# Substitutions in a minibinder for a Leptospira amidase domain protein

The starting design is a helical, 80-residue minibinder that lays its second helix against an amidase domain-containing protein from Leptospira saintgironsiae.

Target sequence: MIMILNPNEINFVELTLTTRVPDHFIENNQVIDPVIAGKIELDRKYRQEFSTAIPRSNPCNYYNCHGLTFASRRTRVINSNEIQIILEDDSYKQIENIRNVMPGDIVVYYQEGDAQHSAIVINVDLTTVLTQVKVVSKWGEGSEFIHLINDCPYARDSDEIKYYRVHSVEHE

Starting binder: SEMTLREFLEYLLRAVEEGPIPPMAVVILVEVGVDKFLKSEGSEEEKERFREAAIEFAEMGEKGPSRKEIKARLERLLSQ

Predicted structure:
Amino acid sequence: MIMILNPNEINFVELTLTTRVPDHFIENNQVIDPVIAGKIELDRKYRQEFSTAIPRSNPCNYYNCHGLTFASRRTRVINSNEIQIILEDDSYKQIENIRNVMPGDIVVYYQEGDAQHSAIVINVDLTTVLTQVKVVSKWGEGSEFIHLINDCPYARDSDEIKYYRVHSVEHE
Amino acid sequence: SEMTLREFLEYLLRAVEEGPIPPMAVVILVEVGVDKFLKSEGSEEEKERFREAAIEFAEMGEKGPSRKEIKARLERLLSQ
């Protein structure tokens, strides 16, 4: 773990985060400062706006959506290019048919090819004409929420939602 | 159609054995599943064991769980 402390600037820590490829370090930062009042207010506003989403944590700066999905709640991964590196190096394969999605798969929300948000699938309801996918995701500096895949602020800003499953590396 | 606790744990174990499901995904699924199964039918002893297990999974999640640790814990729960 590499820590850089500067008392005159925003305090954050860069962790050593790699993919299955040892020389591929993933840029990340954990913000150790408290969540500012404006972000706490945004979290409260989201709880009112997305009333069917169920909060399951308090706001915190330690990790973001990708930090939940790919970094075990330890840090933030902001740069969308890093997400594509993770997906490729760690053998995430896209699931083309939504009816094949299972609990434990992941979701990435895209805007013009950039990963805007990510989530972990917890339930897939196949009993209706429209397959309903429920996920857990971290909303920035806000809370983790249980929500339907489109019942979150990031769905409005996204033009594509893709599902992935991680596989073992089988290069021989 | 409702999955029993044992069926749920068996599903998770298969997912770990047949594919390298991310360890954090297992932690999340257990945490979310605890709330569901604590509201379901079952003995108070079984519910307490599952609550204790969820705490252990959450602790693994905080420290960065490995696939091997997750598998071992699931196997122990299924042997009870």

Along that helix, binder M24, A25, I28, L29 and V32 cover a largely hydrophobic surface that includes target L68, I120, I122 and V136, while binder E31 forms salt bridges with target R56 and R73. Binder Y11, in helix 1, and P20, in a loop, extend the interface. Below, target residues are identified as such, and all others belong to the binder.

All structures and binding outcomes here are computational estimates, and none has been measured.

## Round 1: Y to R at position 11

The variant's predicted affinity is similar to that of the starting design, which remains the current lead. Y11 rests against target M102 and hydrogen-bonds to the backbone of target P103, whereas R11 finds no lasting contact. New hydrogen bonds from the G61 and P65 backbones to target R73 and S72 may compensate.

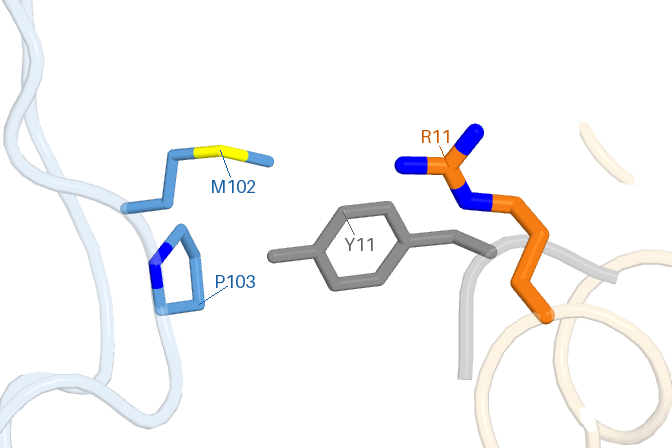
Y to R at position 11, with the old side chain gray, the new one orange, and target M102 and P103 blue. In every panel, a dashed line is a polar contact in that particular model; only those that persist from model to model count as bonds in the text.

## Round 2: M to Q at position 24, K to D at 63, G to S at 64

These substitutions yield a looser predicted binder and are dropped. M24 lies against target L68, S72 and R73. Q24 keeps target S72 and hydrogen-bonds to the backbone of target T69, perhaps a poor exchange for hydrophobic packing. Positions 63 and 64 also lose faint contacts, so the cause is uncertain.

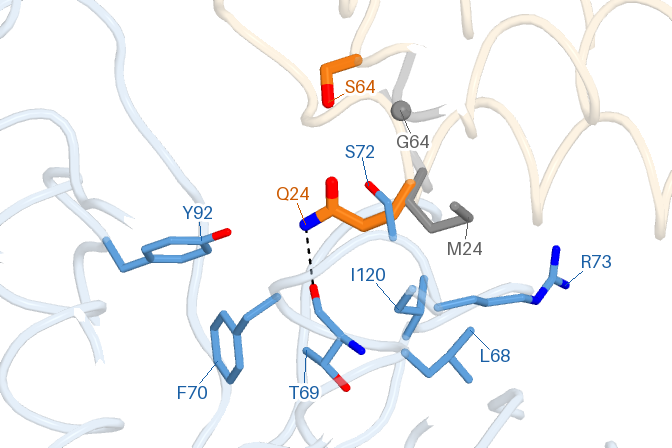
M to Q at position 24 and G to S at 64, with target L68, T69, S72 and R73.

## Round 3: Y to I at position 11, P to N at 22, A to M at 25

Under these substitutions, predicted binding is far worse. The variant cannot be placed reliably, so its contacts are unknown. Methionine may crowd the spot where A25 meets target I120, but either other change could be responsible.

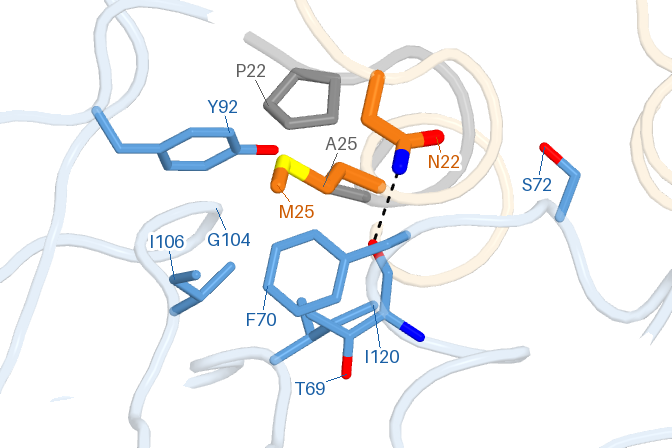
A to M at position 25 and P to N at 22, with target Y92, G104 and I120.

## Round 4: P to L at position 22, A to I at 25, E to Y at 31

The modelled interaction suffers greatly, and again no dependable binding geometry emerges. Branched isoleucine may fit poorly against target I120, and neutral tyrosine cannot replace the salt bridges from E31 to target R56 and R73. Neither explanation is tested alone.

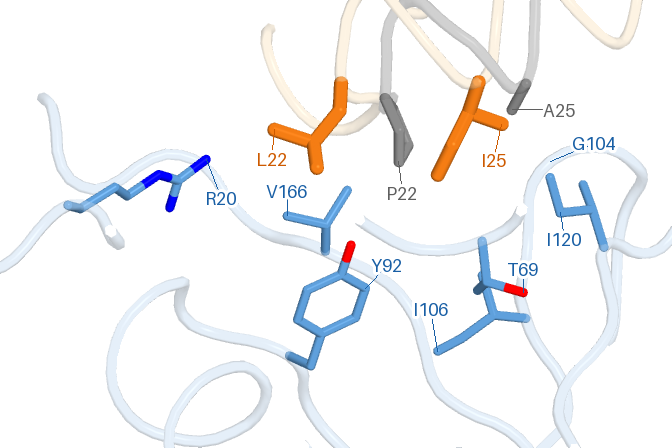
A to I at position 25 and P to L at 22, with target Y92, I120 and V166.

## Round 5: P to T at position 20

Predicted binding improves greatly, and this variant becomes the current lead. P20 lies along target V166, H167 and S168, while T20 settles against target R165. Neighboring G19 gains a backbone-to-backbone hydrogen bond with target S168, and F8 meets target P103, although V32 leaves target I122. Proline restricts the backbone, so replacing it plausibly lets the loop fit the target more closely.

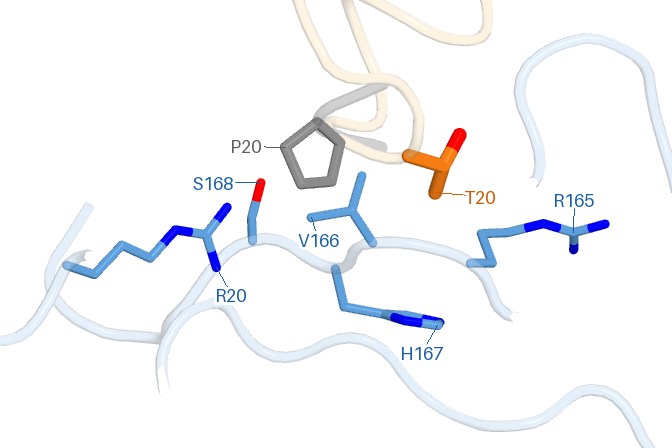
P to T at position 20, with target R165, V166, H167 and S168.

## Round 6: M to L at position 24

Neither the current lead nor this variant is the better predicted binder, so methionine stays. In the lead, M24 rests only on target S72. Leucine also reaches target L68 and R73, but F8 loses target P103, which may cancel the gain.

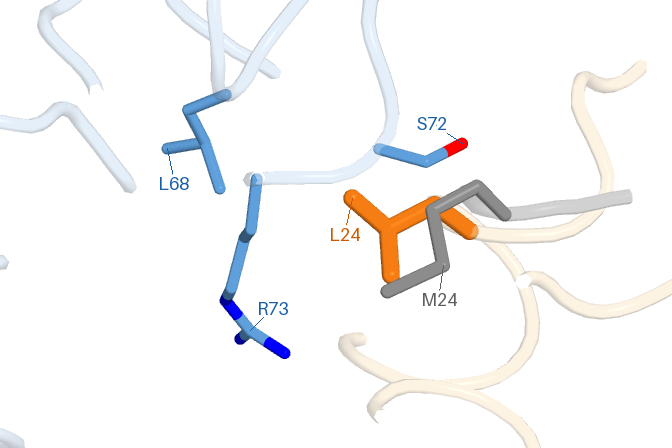
M to L at position 24, with target L68, S72 and R73.

## Round 7: M to E at position 24, I to L at 55, R to K at 76

Predicted affinity is higher, and all three substitutions join T20 in the current lead. Where M24 meets only target S72, E24 lies along target loop residues F70, A71 and S72 and forms a salt bridge with target R74. I28 gains target R73 and I120, and L29 trades target P103 for I120.

An acid suits this arginine-bearing loop, and positions 55 and 76 make no persistent target contact. E24 is therefore the likeliest contributor, though no variant isolates it.

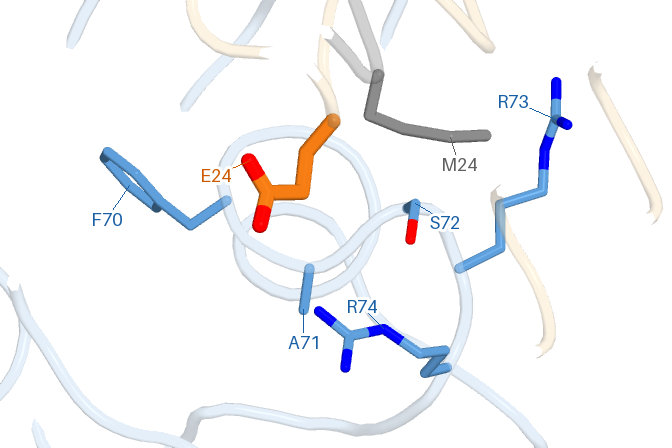
M to E at position 24, with target F70, A71, S72 and R74.

## Round 8: P to N at position 22, V to A at 32, E to F at 62

Applied to the new lead, this set yields a looser predicted binder. N22 keeps the contact with target V166 and adds a hydrogen bond to target Y92, while position 62 remains marginal. V32, which is back against target I122 in the lead, shrinks to an alanine that hardly reaches it. That loss may outweigh the new bond.

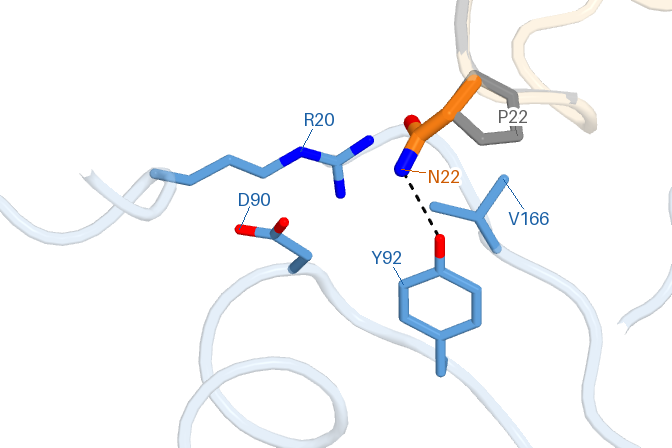
P to N at position 22, with target Y92 and V166.

## Round 9: T to I at position 20, A to F at 25, E to P at 31

With these changes, computed binding is far worse. I20 still meets target R165. F25 spreads beyond target I120 to T69, G104 and I106, but E24 loses its packing along the target loop. P31 gives up the salt bridges to target R56 and R73 and may distort helix 2, since proline cannot donate a backbone hydrogen bond.

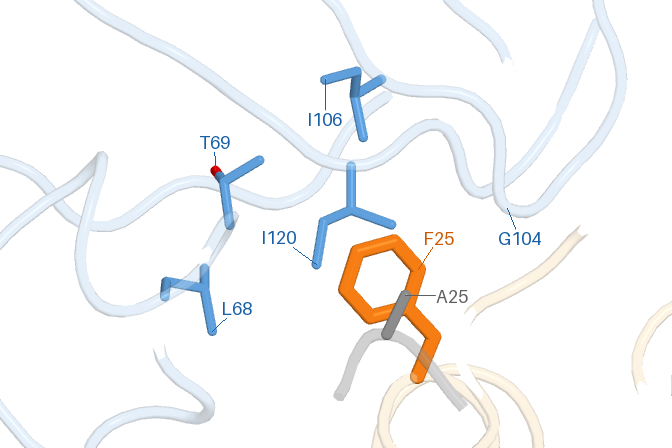
A to F at position 25, with target T69, G104, I106 and I120.

## Round 10: I to Y at position 28

The predicted interaction suffers severely. I28 nestles among target L68, R73 and I120. Tyrosine leaves target I120, reaches target V136 and hydrogen-bonds to target R56 and E144. Meanwhile, E24 loses target F70 and its salt bridge to target R74, and L29 loses target I120. The larger ring appears to make its contacts at its neighbors' expense.

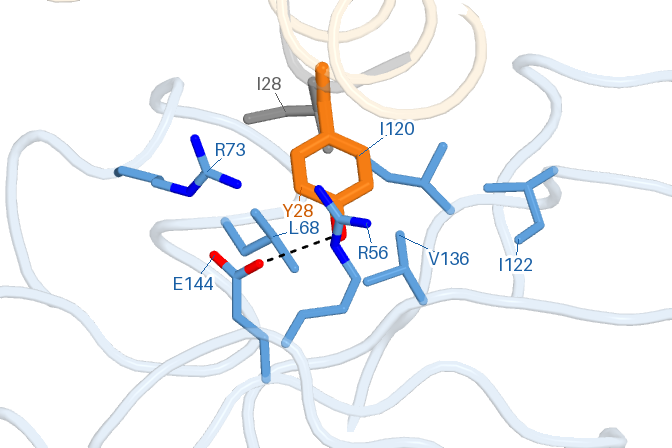
I to Y at position 28, with target R56, L68, I120 and E144.

## Round 11: P to L at position 65

Here, modelled binding falls sharply. P65, in a loop, only grazes target S72, and leucine has no stable contact, so direct packing explains little. E24, however, trades its salt bridge with target R74 for hydrogen bonds to the backbone of target A71 and S72. Proline may hold a loop shape that supports the lead's arrangement.

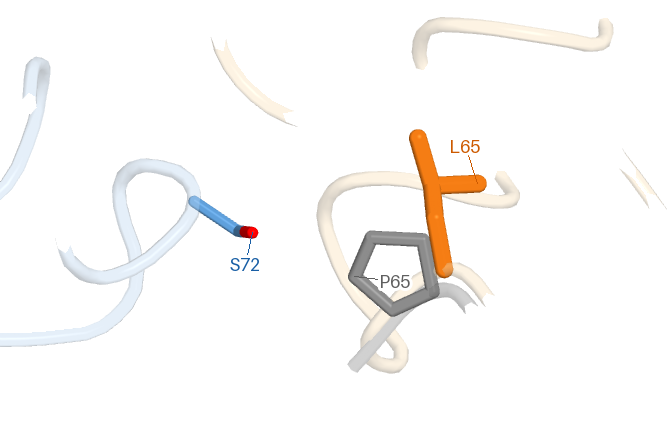
P to L at position 65, with target S72.

## Round 12: G to I at position 61

Of the two designs, the current lead is by far the better predicted binder. The backbone of G61, in helix 3, hydrogen-bonds to target S72, which I61 merely brushes. E24 rearranges as in round 11, and F8 loses target P103. This close approach probably leaves no room for a branched side chain.

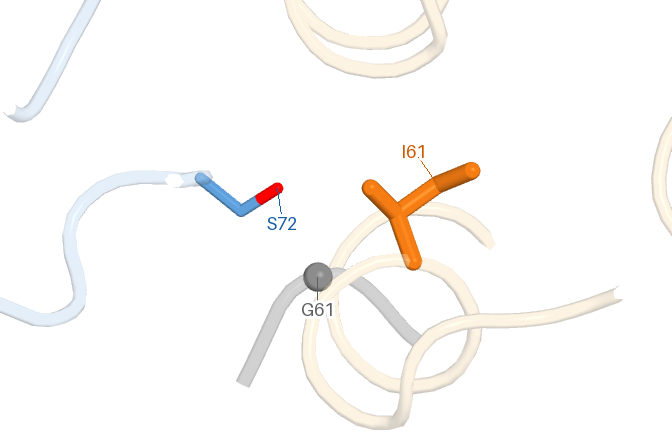
G to I at position 61, with target S72.

## Round 13: Y to R at position 11, I to G at 21, L to A at 29

The variant's expected affinity is lower. R11 preserves the tyrosine's contacts and adds a salt bridge to target D105, but sits near the like charge of target R165. G21 loses the isoleucine's contact with target G104, A29 scarcely reaches target I120 and I122, and G19 loses its bond to target S168. Lost hydrophobic packing may outweigh scattered gains elsewhere.

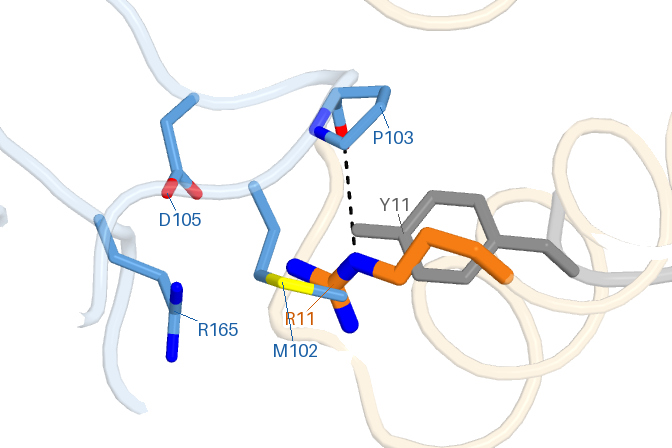
Y to R at position 11, with target M102, P103, D105 and R165.

## Round 14: T to S at position 4, L to A at 29, G to K at 64

This combination yields a far looser predicted binder. Position 4 stays off the interface. A29 again gives up the leucine's packing against target I120 and I122, while K64 presses a positive charge against target R74, which loses its salt bridge to E24. Both poorer packing and repulsion could contribute.

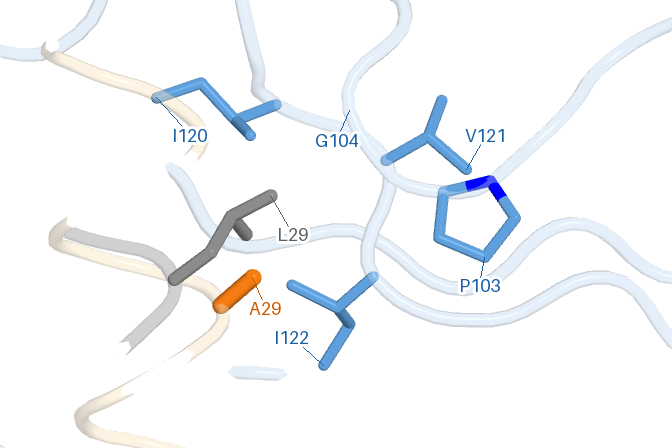
L to A at position 29, with target I120 and I122.

## Round 15: Y to G at position 11, T to I at 20, E to W at 31

Under this set, predicted binding is much worse. G11 abandons target M102 and P103, while I20 keeps target R165. W31 leans on target R56 and I146 but cannot form the glutamate's salt bridges, and E24 also loses its bridge to target R74. The damage may come from several sites at once.

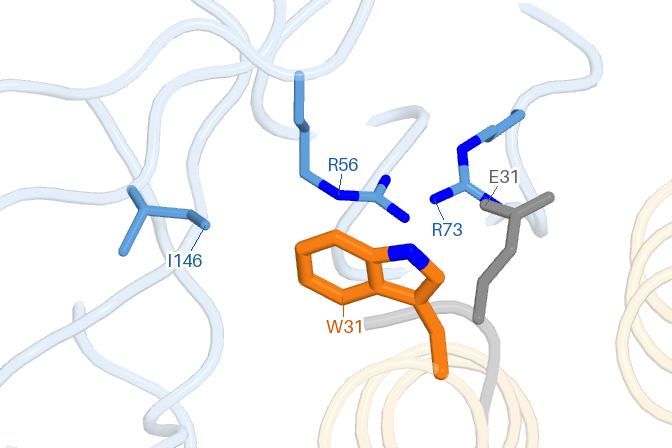
E to W at position 31, with target R56, R73 and I146.

## Round 16: E to L at position 2

The computed interaction is essentially unaffected, and the lead stands. Neither side chain holds a target contact from this spot near the binder's N terminus, which probably explains the tolerance.

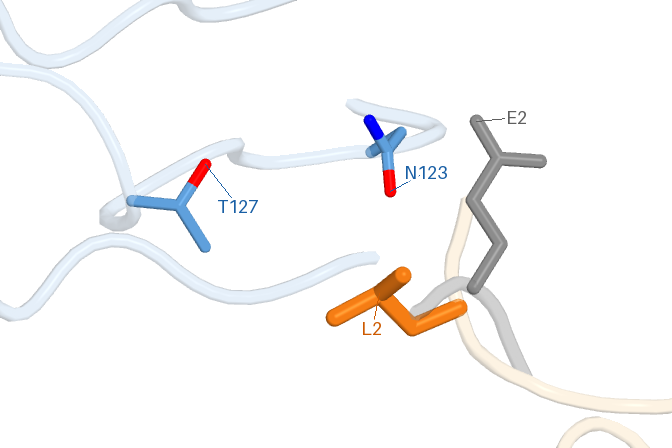
E to L at position 2, with target N123 and T127.

## Round 17: Y to Q at position 11, L to A at 29, E to D at 62

Predicted binding suffers heavily, and the variant has no trustworthy placement from which to read contacts. In the lead, E62 only skims target R74, so removing the ring at 11 and shortening the hydrophobic side chain at 29 are the likelier causes.

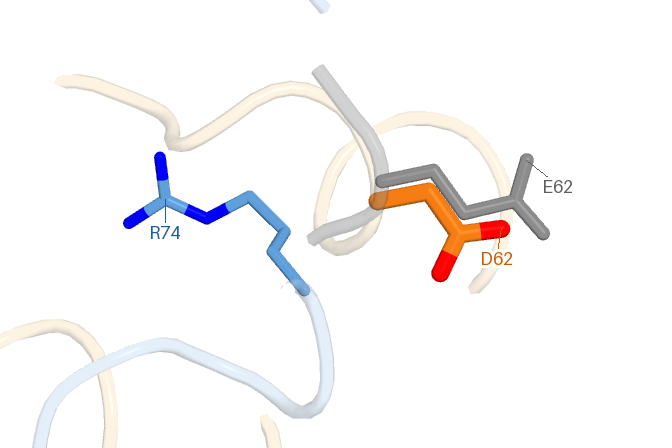
E to D at position 62, with target R74 and the variant laid onto the earlier design's pose.

## The resulting design

The best design comes from round 7 and is predicted to bind far better than the start. It carries P to T at position 20, M to E at 24, I to L at 55 and R to K at 76.

Final binder: SEMTLREFLEYLLRAVEEGTIPPEAVVILVEVGVDKFLKSEGSEEEKERFREAALEFAEMGEKGPSRKEIKARLEKLLSQ

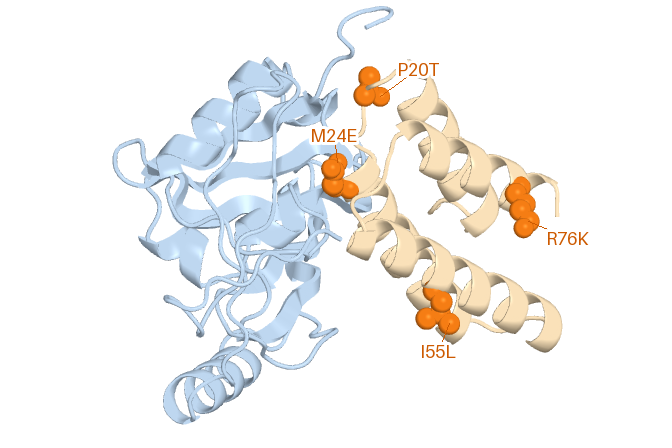
The final complex, with the target pale blue, the binder pale orange, and side chains that differ from the start as orange spheres.

## What this target wants

The predictions favor a helix 2 that combines compact hydrophobic side chains with acids. A25, I28, L29 and V32 cover target L68, I120 and I122. E24 pairs with target R74, E31 with target R56 and R73, and D35 with target R56.

Around that helix, they favor threonine over proline at 20, glycine at 61 and proline at 65. F8 and Y11 supply aromatic packing at target P103, although arginine at 11 is tolerated in the starting design.

The clearest things to avoid are tyrosine at 28, isoleucine at 61 and leucine at 65. With less certainty, because these changes come only in groups, the predictions also disfavor enlarging A25, trimming L29 or V32, removing the acid at 31, and placing a positive charge beside target R74.